Minibinder changes against the Tn554 transposase

The binder covers a long, mostly helical surface of the transposase for transposon Tn554 from Staphylococcus aureus. This surface runs from a patch of polar and aromatic side chains, across a hydrophobic stretch, to a helix that mixes leucines with charged residues.

Target sequence: MDKQVRNTTEIVRLAKQKSKKTREKVDKAISKFSIEGKVINFNSIAKEANVSKSWLYKEHDIRQRIESLRERQITANVVSKPKKSSRSEEILIKTLKRRVMELEKENKKLQNQIQKLYGDLYNKE

Starting binder, 73 residues in three helices: SEEEEKMRLIEEGLRIIRERIRILEEMKENGVFDAELALELYAEGKEASDRAADPVVYDAMQNLSDLIYELSQ

Every structure and outcome here is computed, and none comes from a binding measurement. Each mutant is compared with the template, the best design so far. Changes always name binder residues, and the partners they touch belong to the target.

1. Glu19Asp shortens a helix 1 side chain that lies near the like charge of target Glu102. The mutant ranks about the same, and the template stays. The pose shifts, Asp19 only grazes target Asn107, and helix 1 trades one salt bridge for another, so gains and losses may cancel.

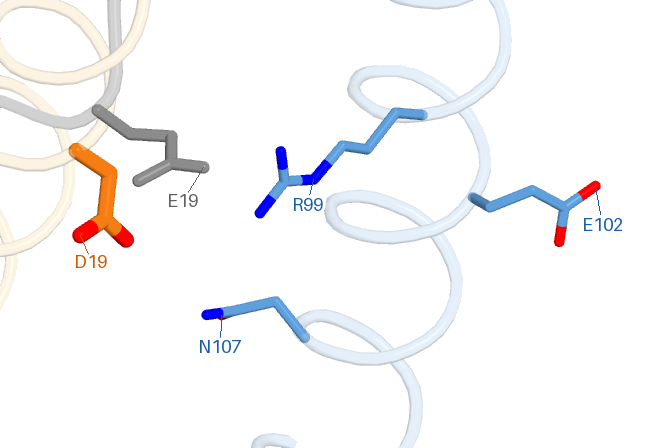
Glu19Asp with target Arg99, Glu102 and Asn107, showing the old side chain in gray, the new in orange and target residues in blue. The close-ups each come from a single predicted structure, whose polar contacts are dashed; only those that persist from model to model count as bonds in the text.

2. Ala35Val enlarges a helix 2 residue resting on target Val78. Predicted binding is weaker. Val35 still meets Val78, but binder Arg15 loses its salt bridge to Glu106. The branched side chain may be an awkward fit.

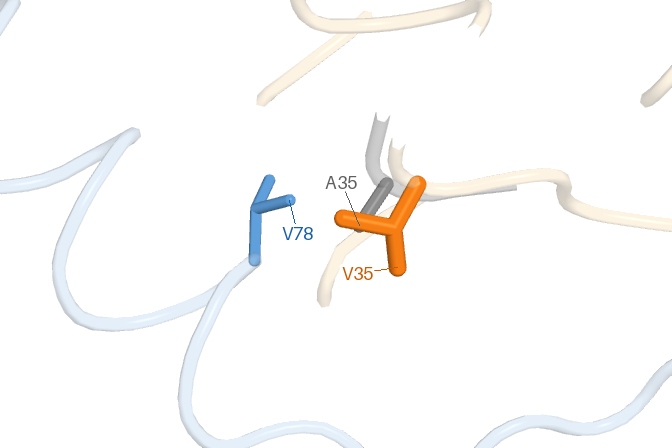
Ala35Val beside target Val78.

3. Arg20Asn, Glu26Asp, Phe33Ile and Tyr58Phe come together. Arg20 sits near target Arg99, Glu26 bonds to Thr95 and Arg98, Phe33 covers Val78 and Lys81, and Tyr58 touches Tyr57 and hydrogen-bonds to Arg63. The mutant is far less likely to bind, by the model. No reliable placement emerges, so the damage cannot be traced to one change.

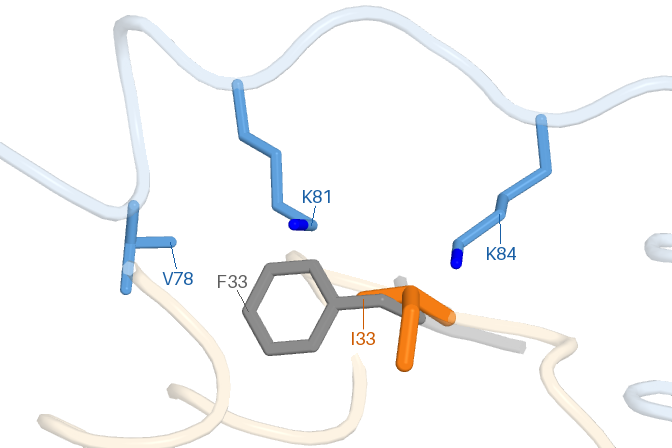
Phe33Ile laid onto the template's pose, with target Val78, Lys81 and Lys84.

4. Ile23Asp alters a contact with target Arg99, while Pro55Met, Asp59Met and Gln62Thr alter helix 3 around target Tyr57. Asp59 also pairs with Lys53, and Gln62 hydrogen-bonds to Asn43 and the Phe42 backbone. The mutant ranks far lower. Its pose is uncertain, though disruption of this polar network is a plausible cause.

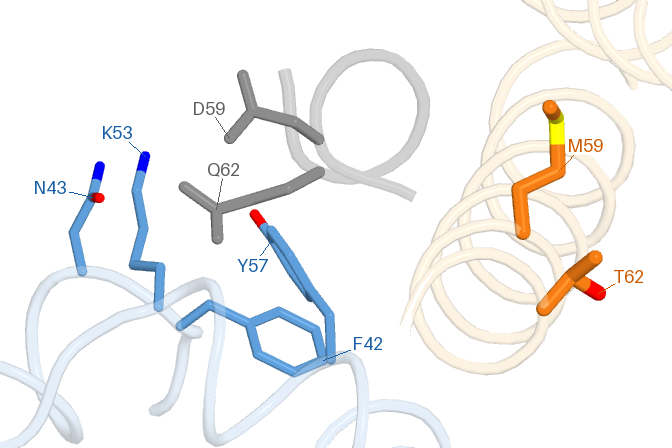
Gln62Thr and Asp59Met laid onto the template's pose, with target Phe42, Asn43, Lys53 and Tyr57.

5. Ile23Glu, Asn30Ser and Leu39Met replace residues touching target Arg99, Ile91 and Val78, respectively, and Tyr69Gln removes a ring spanning Val39, Arg70, Gln73 and Ile74. The set is predicted to destabilize the complex. Met39 and Gln69 stay engaged, but Glu23 and Ser30 have no lasting partner, which suggests a loosened helix 1.

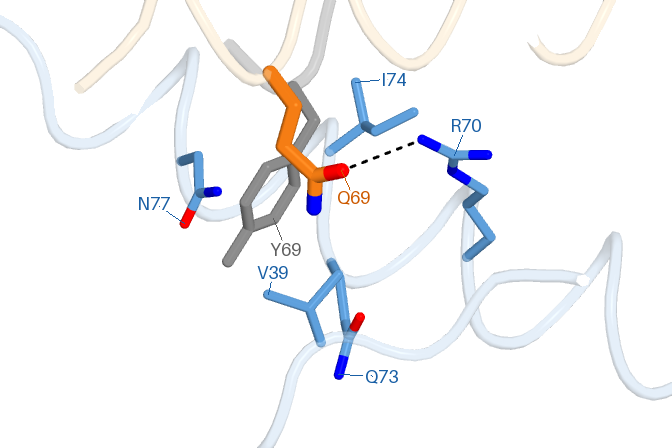
Tyr69Gln with target Val39, Arg70, Gln73 and Ile74.

6. Glu47Arg reverses the charge of a helix 2 residue with no steady contact. Predicted binding is far stronger, and this mutant becomes the template. Arg47 also lacks a partner, but the pose shifts: binder Arg8, Arg15 and Glu19 now meet target Tyr118, Asn107 and Leu103, and like-charge pairings at binder positions 19 and 20 disappear. Direct contacts do not explain the shift; longer-range electrostatics might.

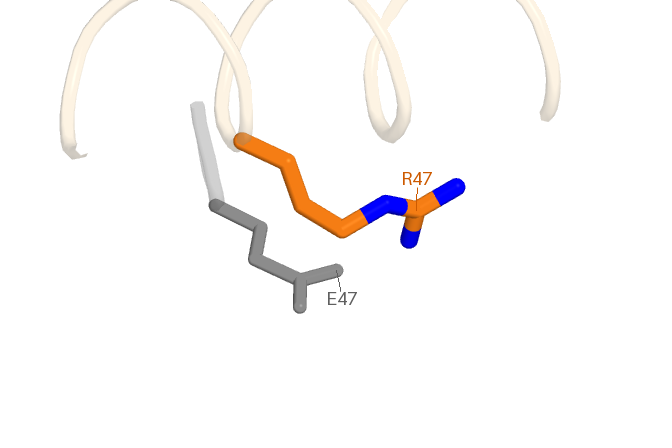
Glu47Arg, with no target residue near enough to draw.

7. Arg15Ser and Asn30Val alter contacts with target Asn107 and Leu92, while Asp59Trp replaces the partner of Lys53 and Tyr57, and Gln62Ile that of Phe42. The mutant ranks far lower. Trp59 and Ile62 both lie against Phe42 in a shifted pose, but the polar bonds from positions 15 and 59 are gone. Hydrophobic bulk seems a poor substitute.

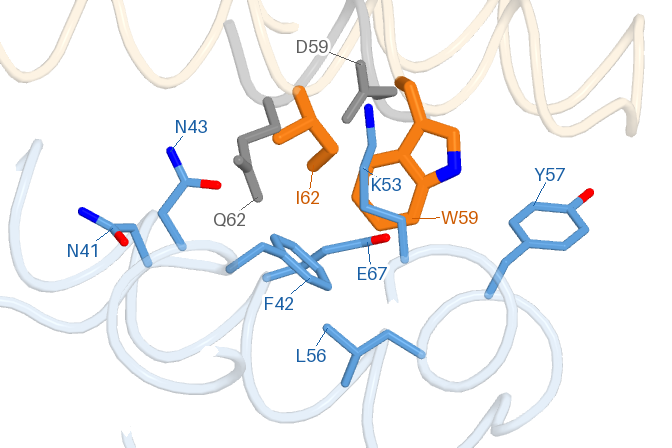
Asp59Trp and Gln62Ile with target Phe42, Asn43, Lys53 and Tyr57.

8. Glu26Arg, Ala60Leu, Gln62Glu and Asp66Asn are combined. Glu26 touches target Leu96 and pairs with Arg99, Ala60 has no steady partner, Gln62 rests on Phe42, and Asp66 bonds to Asn41 and Arg70. The set is predicted to stabilize the complex, and all four changes enter the template. Glu62 hydrogen-bonds to the backbone of Phe42 and Asn43 and takes over the Arg70 salt bridge, while Asn66 keeps Asn41 and Arg26 keeps Leu96. A carboxylate suits backbone amides beside an arginine, although its share of the gain is not isolated.

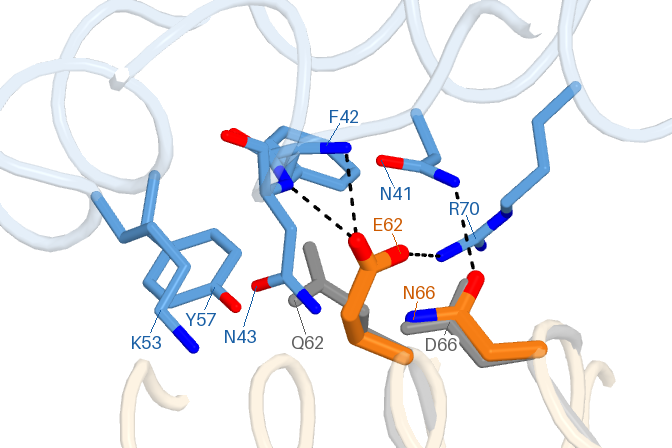
Gln62Glu and Asp66Asn with target Asn41, Phe42, Asn43 and Arg70.

9. Glu62Asp shortens the acid that links this target backbone with Arg70. Predicted binding is essentially unchanged, and the template keeps Glu62. Asp62 retains the backbone hydrogen bonds and the salt bridge, suggesting that the carboxylate matters more than its reach.

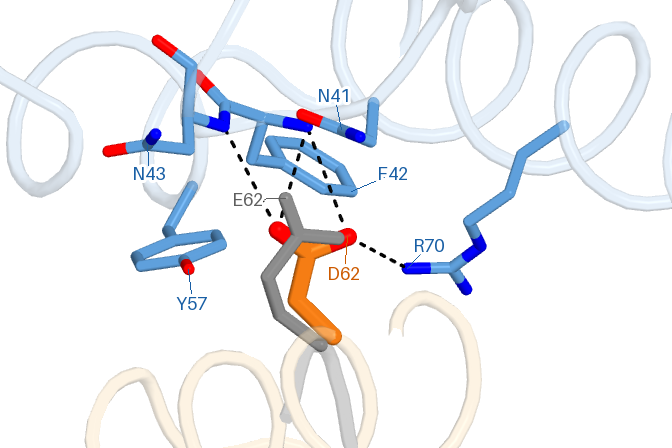
Glu62Asp with target Phe42, Asn43 and Arg70.

10. Glu19Lys and Ile23Val in helix 1 accompany Asn63Asp and Ser65Gln in helix 3. Glu19 touches target Leu103, Ile23 sits among Leu96, Arg99 and Val100, Asn63 has no lasting contact, and Ser65 meets Arg70. By the model, the mutant is far less likely to bind. Gln65 hydrogen-bonds to Arg70, but the pose moves and Lys19 and Val23 disengage. Lost contacts along helix 1 probably contribute.

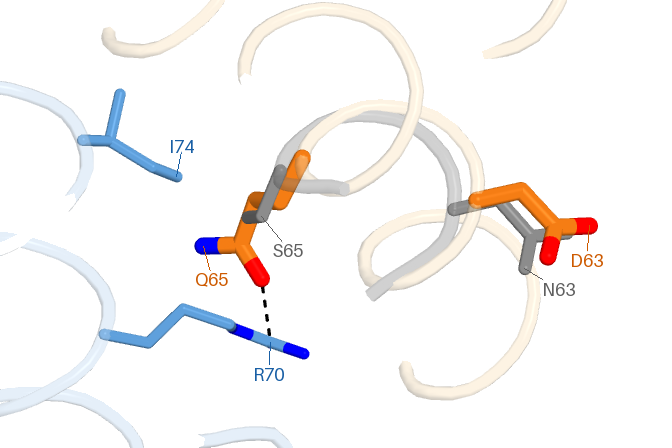
Ser65Gln and Asn63Asp with target Arg70 and Ile74.

11. Ile23Val and Arg26Lys alter neighbors of target Leu96. In the following loop, Phe33Val replaces the ring on Val78 and Lys81, and Asp34Met the acid that touches Ile93 and pairs with Lys97. The mutant ranks lower. Met34 spreads over Leu92, Ile93 and Leu96, but the salt bridge is lost and Lys26 and Val33 make no steady contact. The new packing apparently falls short of compensating.

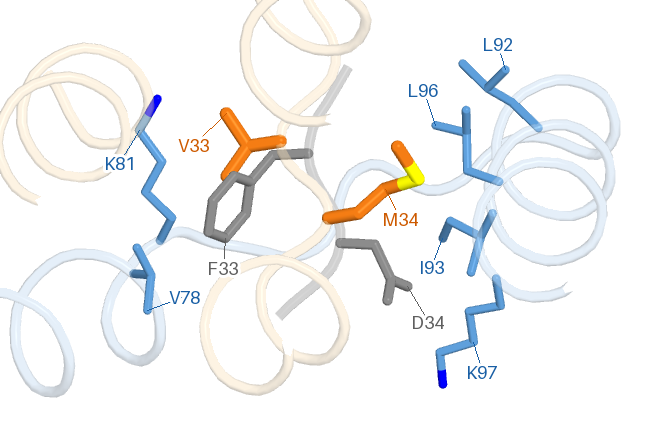
Asp34Met and Phe33Val with target Val78, Lys81, Ile93 and Lys97.

12. Ile23Val alone trims the side chain among target Leu96, Arg99 and Val100. It ranks level with the template, which is retained. Val23 still reaches Leu96 and Val100, so this change by itself is unlikely to explain mutants 10 and 11.

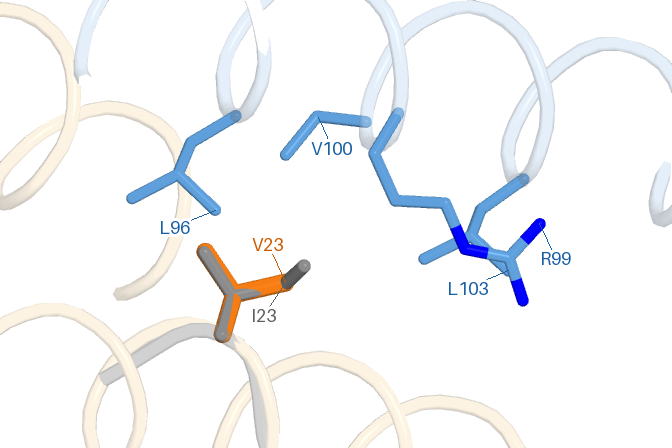
Ile23Val with target Leu96, Arg99, Val100 and Leu103.

13. Ser65Gln alone lengthens the small residue against target Arg70. Predicted binding is weaker. Gln65 adds a hydrogen bond to Arg70 and a contact with Ile74, so the contacts do not explain the loss. Crowding, or the cost of burying an amide, may be responsible.

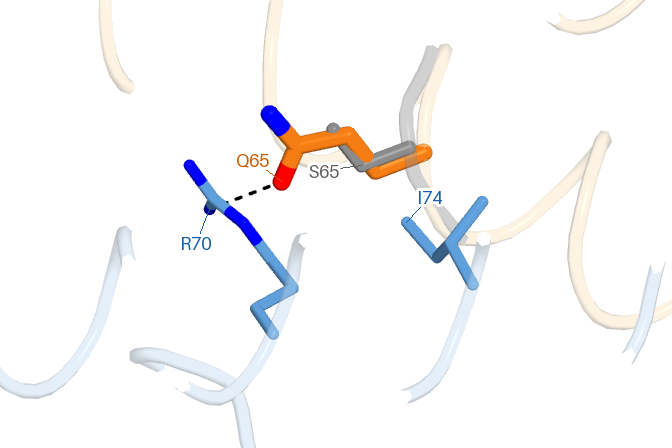
Ser65Gln with target Arg70 and Ile74.

14. Asp34Ile replaces the loop acid that rests on target Ile93 and pairs with Lys97. The change is predicted to destabilize the complex. Ile34 keeps Ile93 but cannot form the salt bridge, and binder Val32 and Ala35 lose packing. As in mutant 11, the charge appears useful here.

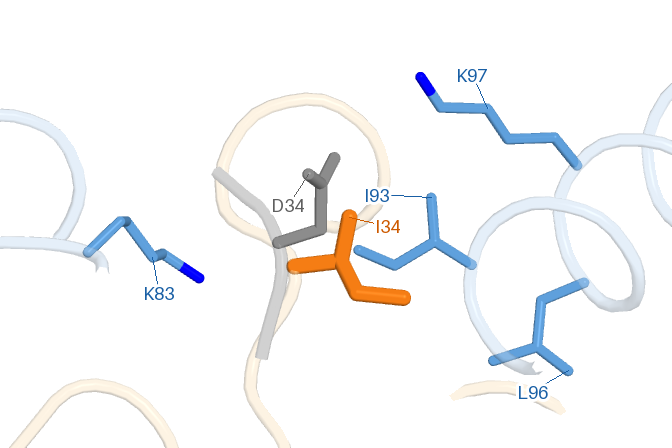
Asp34Ile with target Ile93, Leu96 and Lys97.

15. Arg20Tyr places a ring where arginine only brushes target Leu103, Glu104 and Asn107. The mutant is about as likely to bind, by the model, and is not carried forward. Tyr20 lies on Leu103 and hydrogen-bonds to Asn107, and the start of helix 1 reaches target Tyr118. Binder Glu12 loses its bond to Gln111, perhaps offsetting these gains.

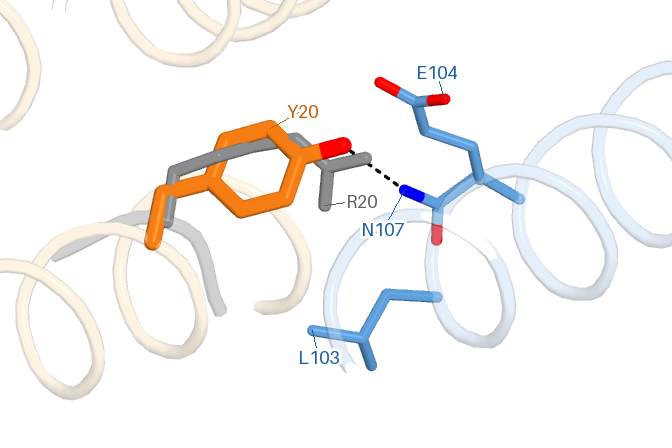
Arg20Tyr with target Leu103, Glu104 and Asn107.

16. Ile16Thr alters a faint contact with target Asn107, alongside three aromatic changes: Phe33Leu at Val78 and Lys81, Tyr42Gln at Glu71 and Ile74, and Tyr69Phe at Val39 and Ile74. Predicted binding is far weaker. With no dependable pose, poorer aromatic coverage of Ile74 and Val78 remains only a possible reason.

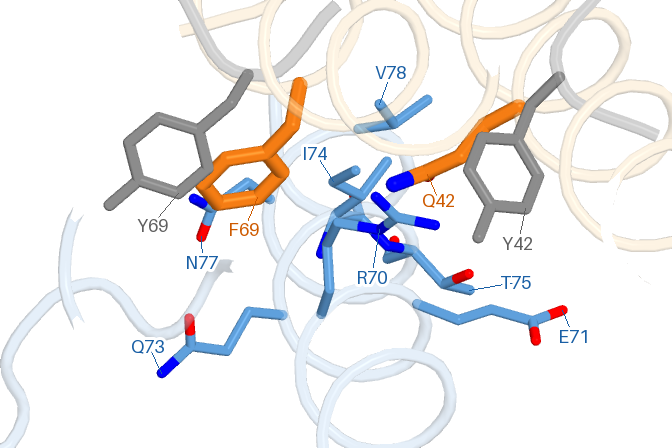
Tyr42Gln and Tyr69Phe laid onto the template's pose, with target Arg70, Glu71, Ile74 and Val78.

17. Phe33Tyr, Leu37Trp, Ser65Trp and Ser72Tyr all add bulk. Phe33 touches target Val78 and Lys81, Leu37 meets Leu96 and Lys97, Ser65 meets Arg70, and Ser72 lies on Asn77 and Val78. The mutant ranks far lower. Both tryptophans broaden their contacts, Tyr72 keeps Val78, and Tyr33 trades its packing for a backbone hydrogen bond to Ser85. Helix 1 loses target Asn107, Gln111 and Ile114, perhaps because the larger rings prevent the binder from seating fully.

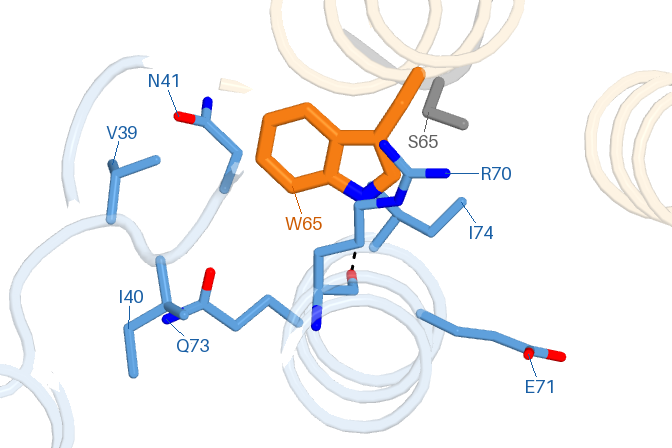
Ser65Trp with target Val39, Asn41, Arg70 and Ile74.

The best design is mutant 8, which carries Glu26Arg, Glu47Arg, Ala60Leu, Gln62Glu and Asp66Asn. It ranks far higher than the start, and its interface is predicted with confidence.

Final sequence: SEEEEKMRLIEEGLRIIRERIRILERMKENGVFDAELALELYAEGKRASDRAADPVVYDLMENLSNLIYELSQ

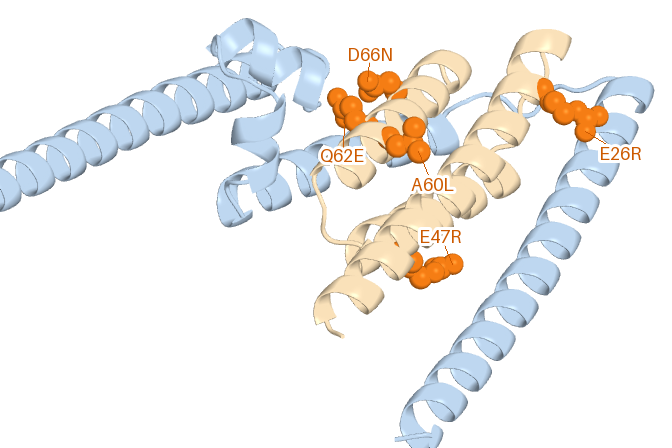
The final complex, with the target pale blue, the binder pale orange and side chains that differ from the start as orange spheres.

At the target's polar patch, the predictions favor polar partners on helix 3: Asp59 for target Lys53 and Tyr57, either acid at position 62 for Arg70 and the Phe42 and Asn43 backbone, and Asn66 for Asn41. In the middle, they favor keeping binder Phe33, Tyr42 and Tyr69 over target Ile74 and Val78. Most of this evidence comes from combined changes.

Along the target's leucine-bearing helix, they favor isoleucine or valine at binder position 23 for Leu96 and Val100, an acid at 34 for Lys97, and helix 1 seated as far as target Asn107. Arginine in place of glutamate at binder position 47 gives the largest predicted gain despite having no steady contact. The predictions argue against enlarging binder Ala35 or Ser65, and against trading salt bridges for hydrophobic bulk, even where the new side chain touches more of the target.